The target is an HTH OST-type domain-containing protein from a Candidatus Bathyarchaeota archaeon.

Target sequence: MIGAYAIQAALADGATSTFLSYQRAVQPALPSAPSFEELQRATFRDMVKEAYKALKAEGVKDRQMCDGQIFMWLHDAYGFKASRADFKRMLIRAAEEDPEIQVSRDRSGILYVKVRSR

Starting minibinder: MSERERRRVVFEFTSIMNEVDRDPRLSERKREEARELIEEYFARAIQGLGDPSDIIRELERRLREIKDSP

This is the structural model for those sequences.
Amino acid sequence: MIGAYAIQAALADGATSTFLSYQRAVQPALPSAPSFEELQRATFRDMVKEAYKALKAEGVKDRQMCDGQIFMWLHDAYGFKASRADFKRMLIRAAEEDPEIQVSRDRSGILYVKVRSR
Amino acid sequence: MSERERRRVVFEFTSIMNEVDRDPRLSERKREEARELIEEYFARAIQGLGDPSDIIRELERRLREIKDSP
Repeated sequence: MIGAYAIQAALADGATSTFLSYQRAVQPALPSAPSFEELQRATFRDMVKEAYKALKAEGVKDRQMCDGQIFMWLHDAYGFKASRADFKRMLIRAAEEDPEIQVSRDRSGILYVKVRSR
Repeated sequence: MSERERRRVVFEFTSIMNEVDRDPRLSERKREEARELIEEYFARAIQGLGDPSDIIRELERRLREIKDSP
């Protein structure tokens, strides 16, 4: 199945290079390859962190770091497209998955993002 | 391939896969055929075997053929 190999290769670039090399060296019984959903979620978390860091460098303040700001940055940088509702769900899930990502909601339902790195 | 280009490729292909998985008009046979094709083209794109935009365009063309097949 070439799809599992391709997903492993995508994850191996950068932080996951060691994981792919390990799988080749340790055969024959390796854990299941990550699914496209797992890959998408990992990539999205990285993209949120990138957007946050870039917006902070541009001078965007924490009270301005809303889901709309993150979305527009991702749209401009990646061509990212999603409905507002889907994007909010993706942000909430990213925060559940990664303790470095914090999301809060105001009374209007707007999400605010903070990334604690270091 | 740059890290940003890789992330874009990953996201575009996972979006295409999700559309296939959600499409109620596809029979299970067509859905499995489409998944295999997406994985094949993803492997090409992530390995740098061509321009990702061209690879995705050809993939989308072939997915339409599967959808429209008898």

Every structure and outcome here comes from a model's prediction of the interface, and none from a laboratory measurement.

## Step 1: positions 10 and 14

V10M/T14W is predicted to be strongly unfavorable for binding. In the starting binder's first helix, Val10 rests against the target's Leu39 and Thr43, while Thr14 lies on Phe36 and Gln40 and hydrogen-bonds to the latter. With both enlarged, the binder has no reliable placement. The extra bulk may hold the helix off the surface, and we keep the starting design.

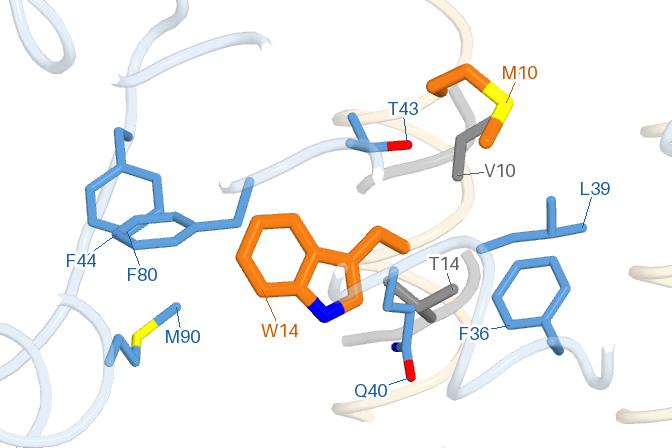
V10M/T14W near target Phe36, Leu39, Gln40 and Thr43, with old side chains gray, new ones orange and target residues blue. In every panel, a dashed line is a polar contact in that particular model; the text follows the consensus of the predictions, so the two can differ.

## Step 2: positions 39 and 47

The bottom line on E39R/Q47E is that predicted binding is about the same. On the binder's second helix, Glu39 lies against target Gly3 and Phe36, whereas Arg39 forms a salt bridge with Glu37. Position 47 gives up a marginal contact with target Tyr5. The binder also shifts, and its Arg4 trades a salt bridge to target Glu50 for a hydrogen bond to the Ala77 backbone. Gains and losses may cancel, and neither change is kept.

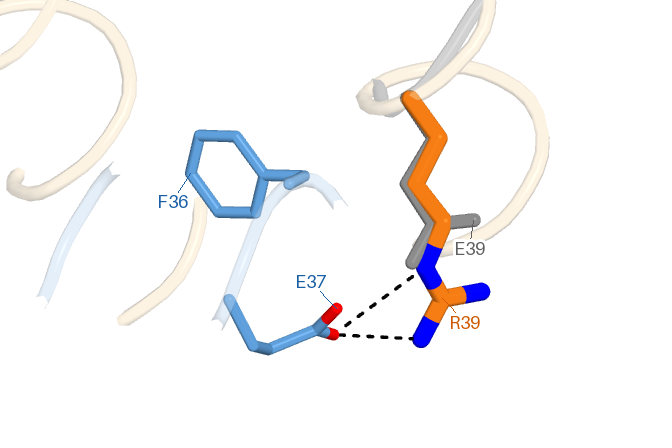
E39R with target Phe36 and Glu37, the old binder superposed on the new pose.

## Step 3: positions 6 and 18

For R6G/N18H, predicted affinity is compromised. Two polar links from the first helix disappear as the binder moves: the Arg6 salt bridge to target Asp13 and the Asn18 hydrogen bond to target Gln40. Neither replacement finds a lasting partner, and glycine may also loosen the helix. The starting design stays.

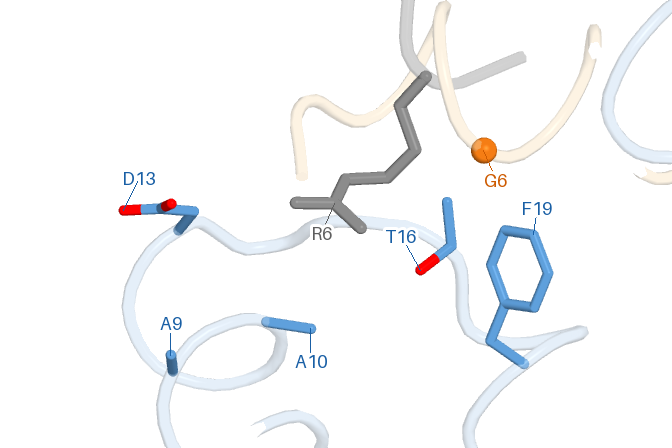
R6G with target Ala9, Ala10, Asp13, Thr16 and Phe19.

## Step 4: positions 4 and 10

R4E/V10M is highly unfavorable for modelled binding. The binder's Arg4 normally pairs with target Glu50 and lies against Trp73 and Tyr78, so a glutamate here would face a like charge. The complex no longer has a well-defined arrangement, and we drop the pair. Met10 has now accompanied that result twice, which makes it suspect, though the charge reversal could be enough by itself.

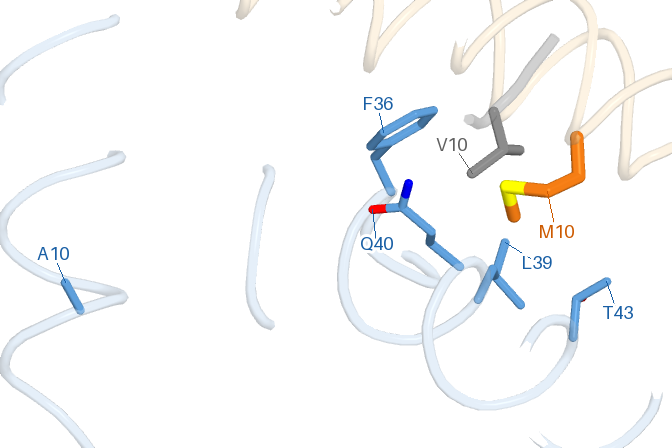
V10M with target Ala10, Phe36, Leu39, Gln40 and Thr43.

## Step 5: positions 11 and 18

The net prediction for F11L/N18L is improved binding. The binder's Phe11 spreads across target Gln40, Thr43, Phe44, Met47, Phe80 and Met90, while the smaller Leu11 settles against Met47, Tyr78 and Phe80. Leu18 forgoes the hydrogen bond to Gln40 and leans on target Ala82 and Asp86.

The binder repositions, so that its Thr14 leaves target Phe36 and reaches Phe80, and its Arg4 hydrogen-bonds to Tyr78. My reading is that the leucines seat the helix better along the target's Phe80 loop, though I cannot divide the credit. Both are carried forward in the best design so far.

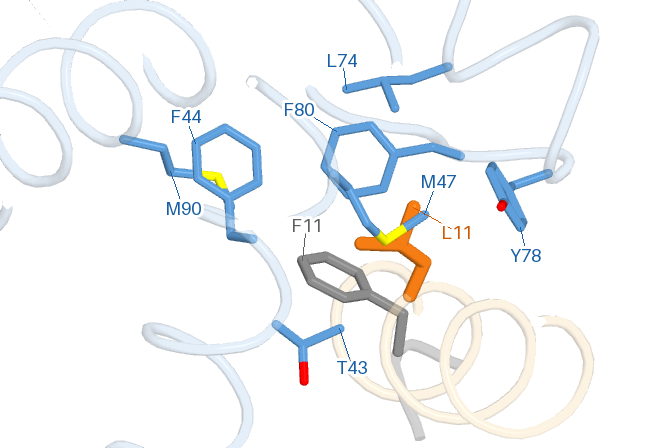
F11L with target Phe44, Met47, Leu74, Tyr78, Phe80 and Met90.

## Step 6: positions 14 and 18

With T14S/L18I, predicted affinity falls sharply. Ser14, lacking threonine's methyl group, keeps target Gln40 but loses Phe80. Ile18 leaves target Ala82 and Asp86 and only grazes Gln40. As the binder shifts, its Ser15 also comes off target Lys81 and its Arg4 loses the hydrogen bond to Tyr78. The helix appears to peel away from the loop, and both changes are discarded.

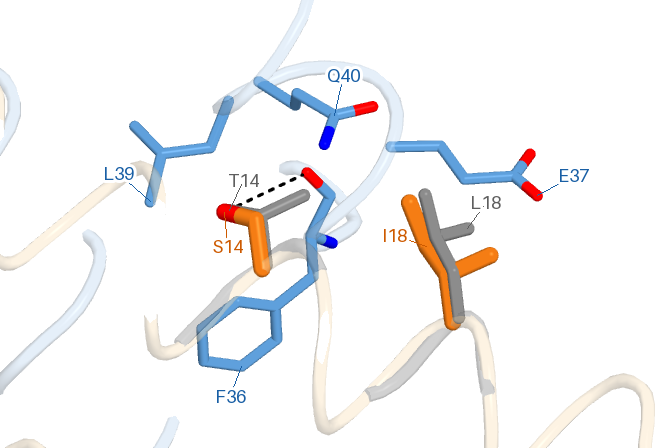
T14S/L18I with target Phe36, Glu37, Leu39 and Gln40, the old binder overlaid on the new pose.

## Step 7: positions 4 and 22

R4K/R22Y is predicted to be very unfavorable for binding. Lys4 still lies on target Tyr78, but has neither arginine's hydrogen bond to it nor the salt bridge to Glu50. Farther along the helix, Tyr22 merely touches target Asp86, where Arg22 makes a salt bridge. Losing a charge pair at each end of the binding face plausibly explains the drop, and both arginines stay.

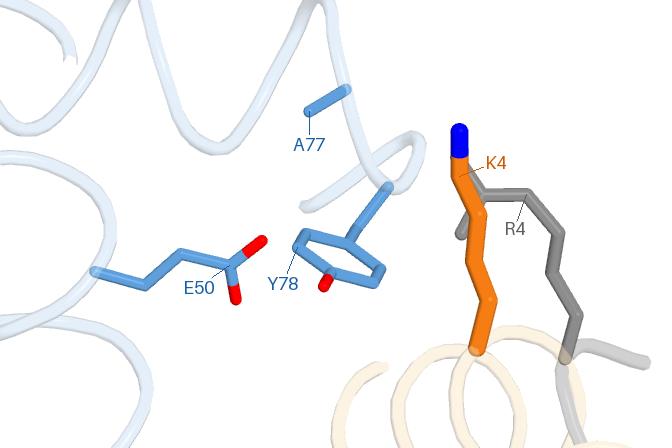
R4K with target Glu50, Ala77 and Tyr78.

## Step 8: positions 7 and 11

For R7S/L11Y, the bottom line is much poorer predicted binding. The binder's Arg7 lays its long side chain across target Thr43, Met47 and Tyr78 and pairs with Glu50, a reach that serine cannot match. Tyr11 would push a larger ring and a hydroxyl into the greasy patch that Leu11 occupies. Either could explain why no dependable pose emerges, and neither is adopted.

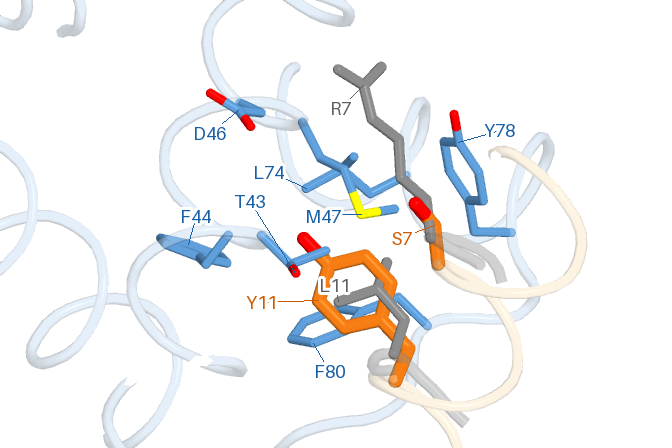
R7S/L11Y with target Thr43, Met47, Glu50's neighbor Asp46, Tyr78 and Phe80.

## Step 9: positions 7 and 39

For R7K/E39R, predicted affinity is improved. Lys7 does the same job as arginine, crossing target Thr43, Met47 and Tyr78 and pairing with Glu50. Arg39 exchanges glutamate's contact with target Phe36 for a salt bridge to Glu37.

That bridge is the obvious gain, but it brought no net benefit in step 2, with a different companion change and before the leucines. Its value may depend on the pose, or Lys7 may contribute. Both changes join the best design so far.

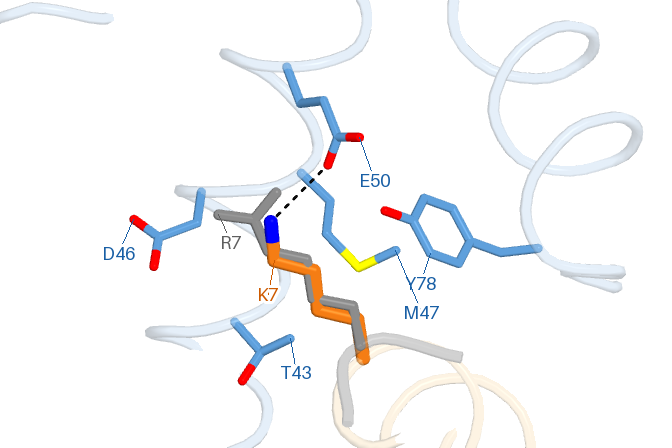
R7K with target Thr43, Asp46, Met47, Glu50 and Tyr78.

## Step 10: positions 6 and 10

R6N/V10I is unfavorable for computed binding. By now the binder's Arg6 has no persistent partner on the target, and Asn6 finds none either. Ile10 keeps target Thr43 but loses valine's contact with Gln40, and the hydrogen bond from binder Arg4 to Tyr78 goes too. The larger side chain may nudge the helix, or asparagine may weaken it. We keep neither change.

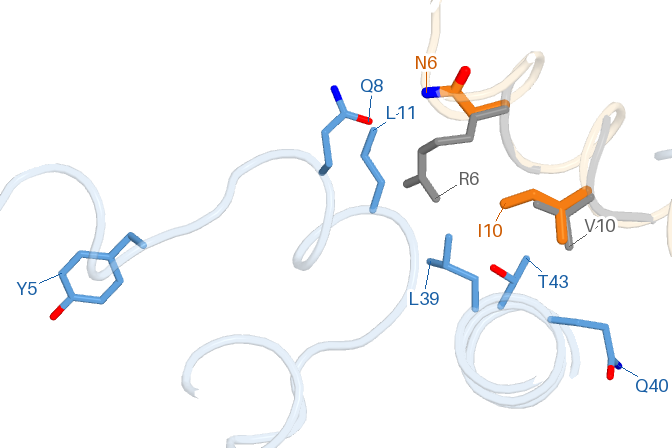
R6N/V10I with target Tyr5, Gln8, Leu39, Gln40 and Thr43.

## Step 11: positions 4 and 39

The upshot of R4K/R39Q is far poorer predicted binding. Lys4 again only rests on target Tyr78, without the Glu50 salt bridge or the hydrogen bonds to Tyr78 and the Ala77 backbone. Neutral Gln39 gives up target Glu37 and lies on Phe36, and the binder shifts. Both Lys4 designs fare badly, suggesting that arginine's branched tip matters beyond its charge, though each also loses a salt bridge at the other changed position. The pair is set aside.

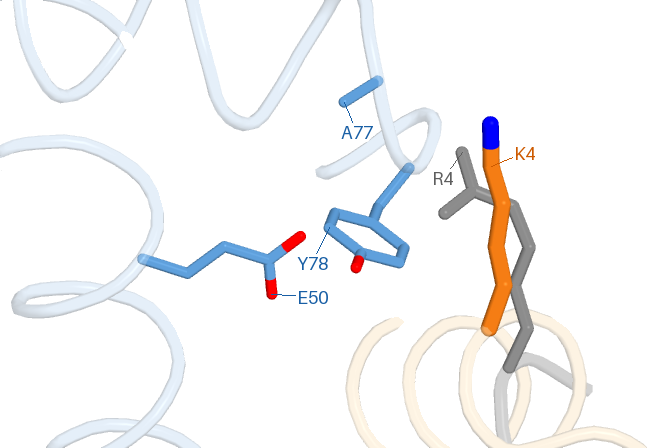
R4K beside target Glu50, Ala77 and Tyr78.

## Step 12: positions 10 and 18

With V10T/L18M, modelled affinity is reduced. Thr10 keeps valine's contacts with target Gln40 and Thr43, and Met18 extends beyond Asp86 to Ala82 and Met90. Meanwhile, the binder's Arg4 loses its salt bridge to Glu50 and hydrogen bond to Tyr78, and its Thr14 comes off Phe80. The wider reach of Met18 apparently does not make up for these losses, so valine and leucine remain.

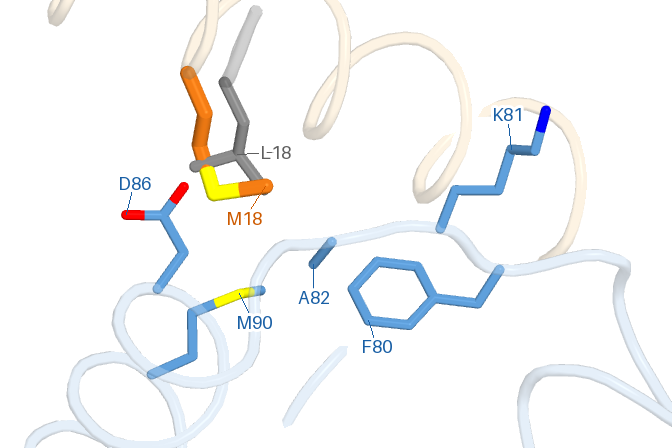
L18M with target Phe80, Lys81, Ala82, Asp86 and Met90.

## Step 13: positions 6 and 42

R6N/F42Y is expected to be strongly unfavorable for binding. Position 6 remains without a steady partner, and on the second helix Tyr42 meets the same target Phe36 and Leu39 as phenylalanine does. The binder moves, but the contacts hardly explain so large a drop. The new hydroxyl may suit this hydrophobic spot poorly, and Asn6 appears in the weaker design of step 10 as well. Neither is retained.

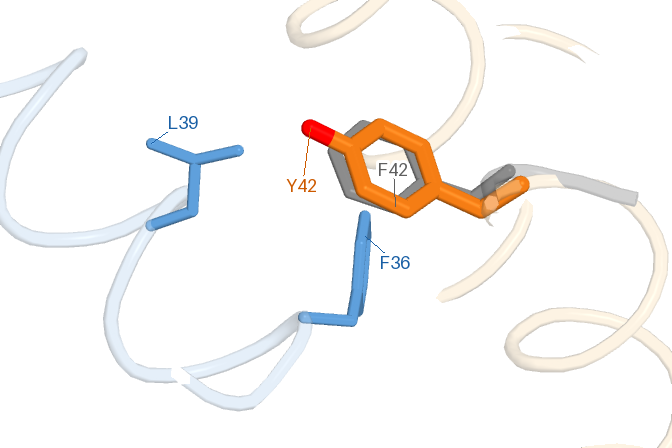
F42Y with target Phe36 and Leu39.

## Step 14: positions 8 and 10

The bottom line on R8I/V10I is essentially unchanged predicted binding. Ile8 stays against target Tyr78 but cannot make arginine's hydrogen bonds to the Ala77 and Tyr78 backbone. Ile10 holds both Gln40 and Thr43 on the target, so isoleucine can be accommodated here.

The binder shifts, its Ser15 leaves target Lys81, and its Arg4 loses the Glu50 salt bridge and Tyr78 hydrogen bond. Nonpolar packing may compensate, but the contacts leave the even result unexplained. The best design so far stands.

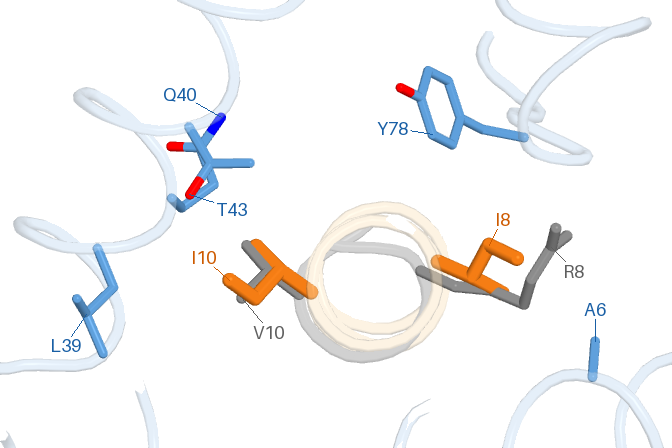
R8I/V10I with target Leu39, Gln40, Thr43 and Tyr78, the old binder aligned to the new pose.

## Step 15: positions 3 and 15

For E3R/S15N, predicted affinity is compromised. Arg3 gains a salt bridge to target Asp46, where glutamate has no regular partner. Asn15 still touches target Lys81 but loses serine's hydrogen bond to its backbone. The binder's Arg4 also lets go of Glu50, Arg8 of the Tyr78 backbone, and Thr14 of Phe80. The new charge pair seems too little to offset this, and both changes are dropped.

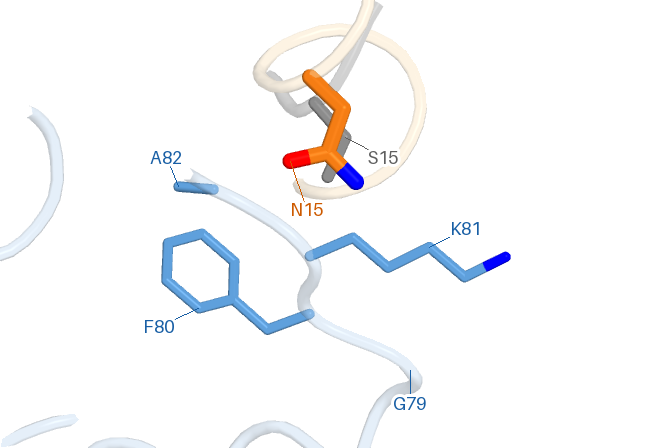
S15N with target Gly79, Phe80, Lys81 and Ala82.

## Step 16: positions 8 and 11

R8D/L11F is predicted to be unfavorable for binding. Asp8 scarcely reaches target Tyr78 and cannot donate arginine's hydrogen bonds to the backbone there. Phe11 adds target Phe44 and Leu74 to leucine's contacts, but the binder shifts, its Thr14 leaves Phe80, and its Arg4 loses the polar links to Glu50 and Tyr78. The result is consistent with leucine seating the helix better, though Asp8 could be responsible. We keep Arg8 and Leu11.

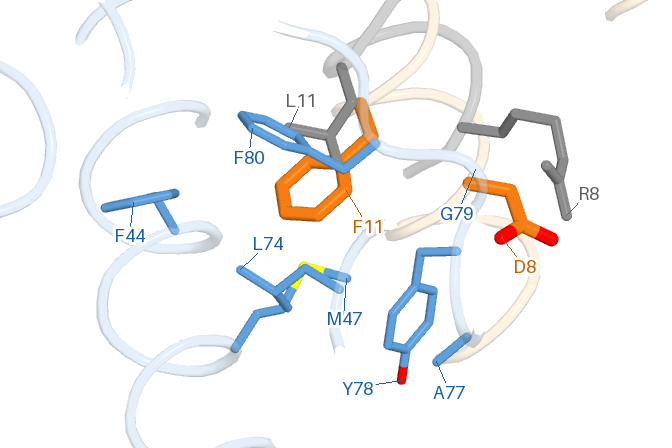
R8D/L11F with target Phe44, Met47, Leu74, Ala77, Tyr78 and Phe80.

## Step 17: positions 18 and 46

L18K/I46Q comes out with much poorer predicted binding. Lys18 could in principle pair with target Asp86, which leucine rests on, but instead lies against nonpolar Met90. On the second helix, Gln46 only brushes target Leu39, where Ile46 has no lasting contact. The binder's Arg4 and Arg8 lose hydrogen bonds to Tyr78, and its Thr14 loses Phe80. A charge in nonpolar surroundings may be the cost, or glutamine may disturb the binder's own packing. Neither is kept.

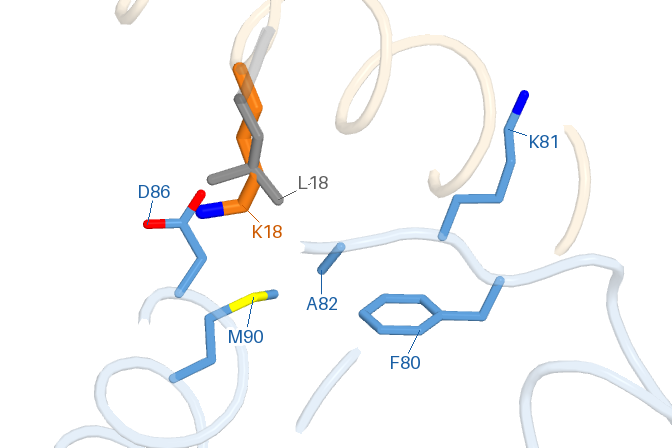
L18K with target Phe80, Lys81, Ala82, Asp86 and Met90.

## What this target wants

The best design overall comes from step 9 and carries R7K/F11L/N18L/E39R. It is predicted to bind far better than the starting design, with a confidently modelled interface.

Final sequence: MSERERKRVVLEFTSIMLEVDRDPRLSERKREEARELIREYFARAIQGLGDPSDIIRELERRLREIKDSP

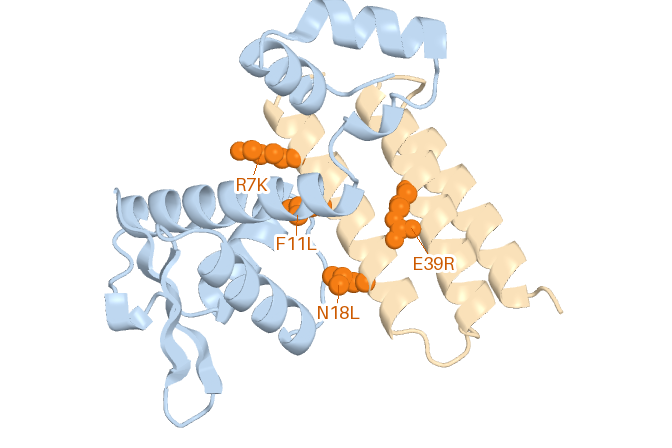
The final complex, with the target pale blue, the binder pale orange and side chains that differ from the start as orange spheres.

Since the changes come in pairs, preferences at single positions are inferences. The predictions favor a first helix with a compact, largely nonpolar middle. Binder Leu11 sits on target Met47, Tyr78 and Phe80, flanked by Val10 on Gln40 and Thr43, and Thr14 on Gln40 and Phe80. Small Ser15 hydrogen-bonds to the target's Lys81 backbone, and Leu18 rests on Asp86. Binder Phe13, Met17 and Phe42 cover target Phe36, with Phe42 also reaching Leu39.

Around this middle, the predictions favor long, positive side chains. Binder Arg4 and Lys7 pair with target Glu50 and lie on Tyr78, Arg22 pairs with Asp86, and Arg39 with Glu37. Arg8 hydrogen-bonds to the target's Ala77 and Tyr78 backbone, although a design with isoleucines at 8 and 10 does about as well.

The changes to avoid, judging by the company they keep in weaker predictions, include methionine at binder position 10, tryptophan or serine at 14, tyrosine at 11 or 42, lysine at 18, aspartate at 8, and lysine or glutamate in place of Arg4. Extra contacts at one position are a poor guide when the rest of the helix loses its hold on the target's Tyr78 and Phe80.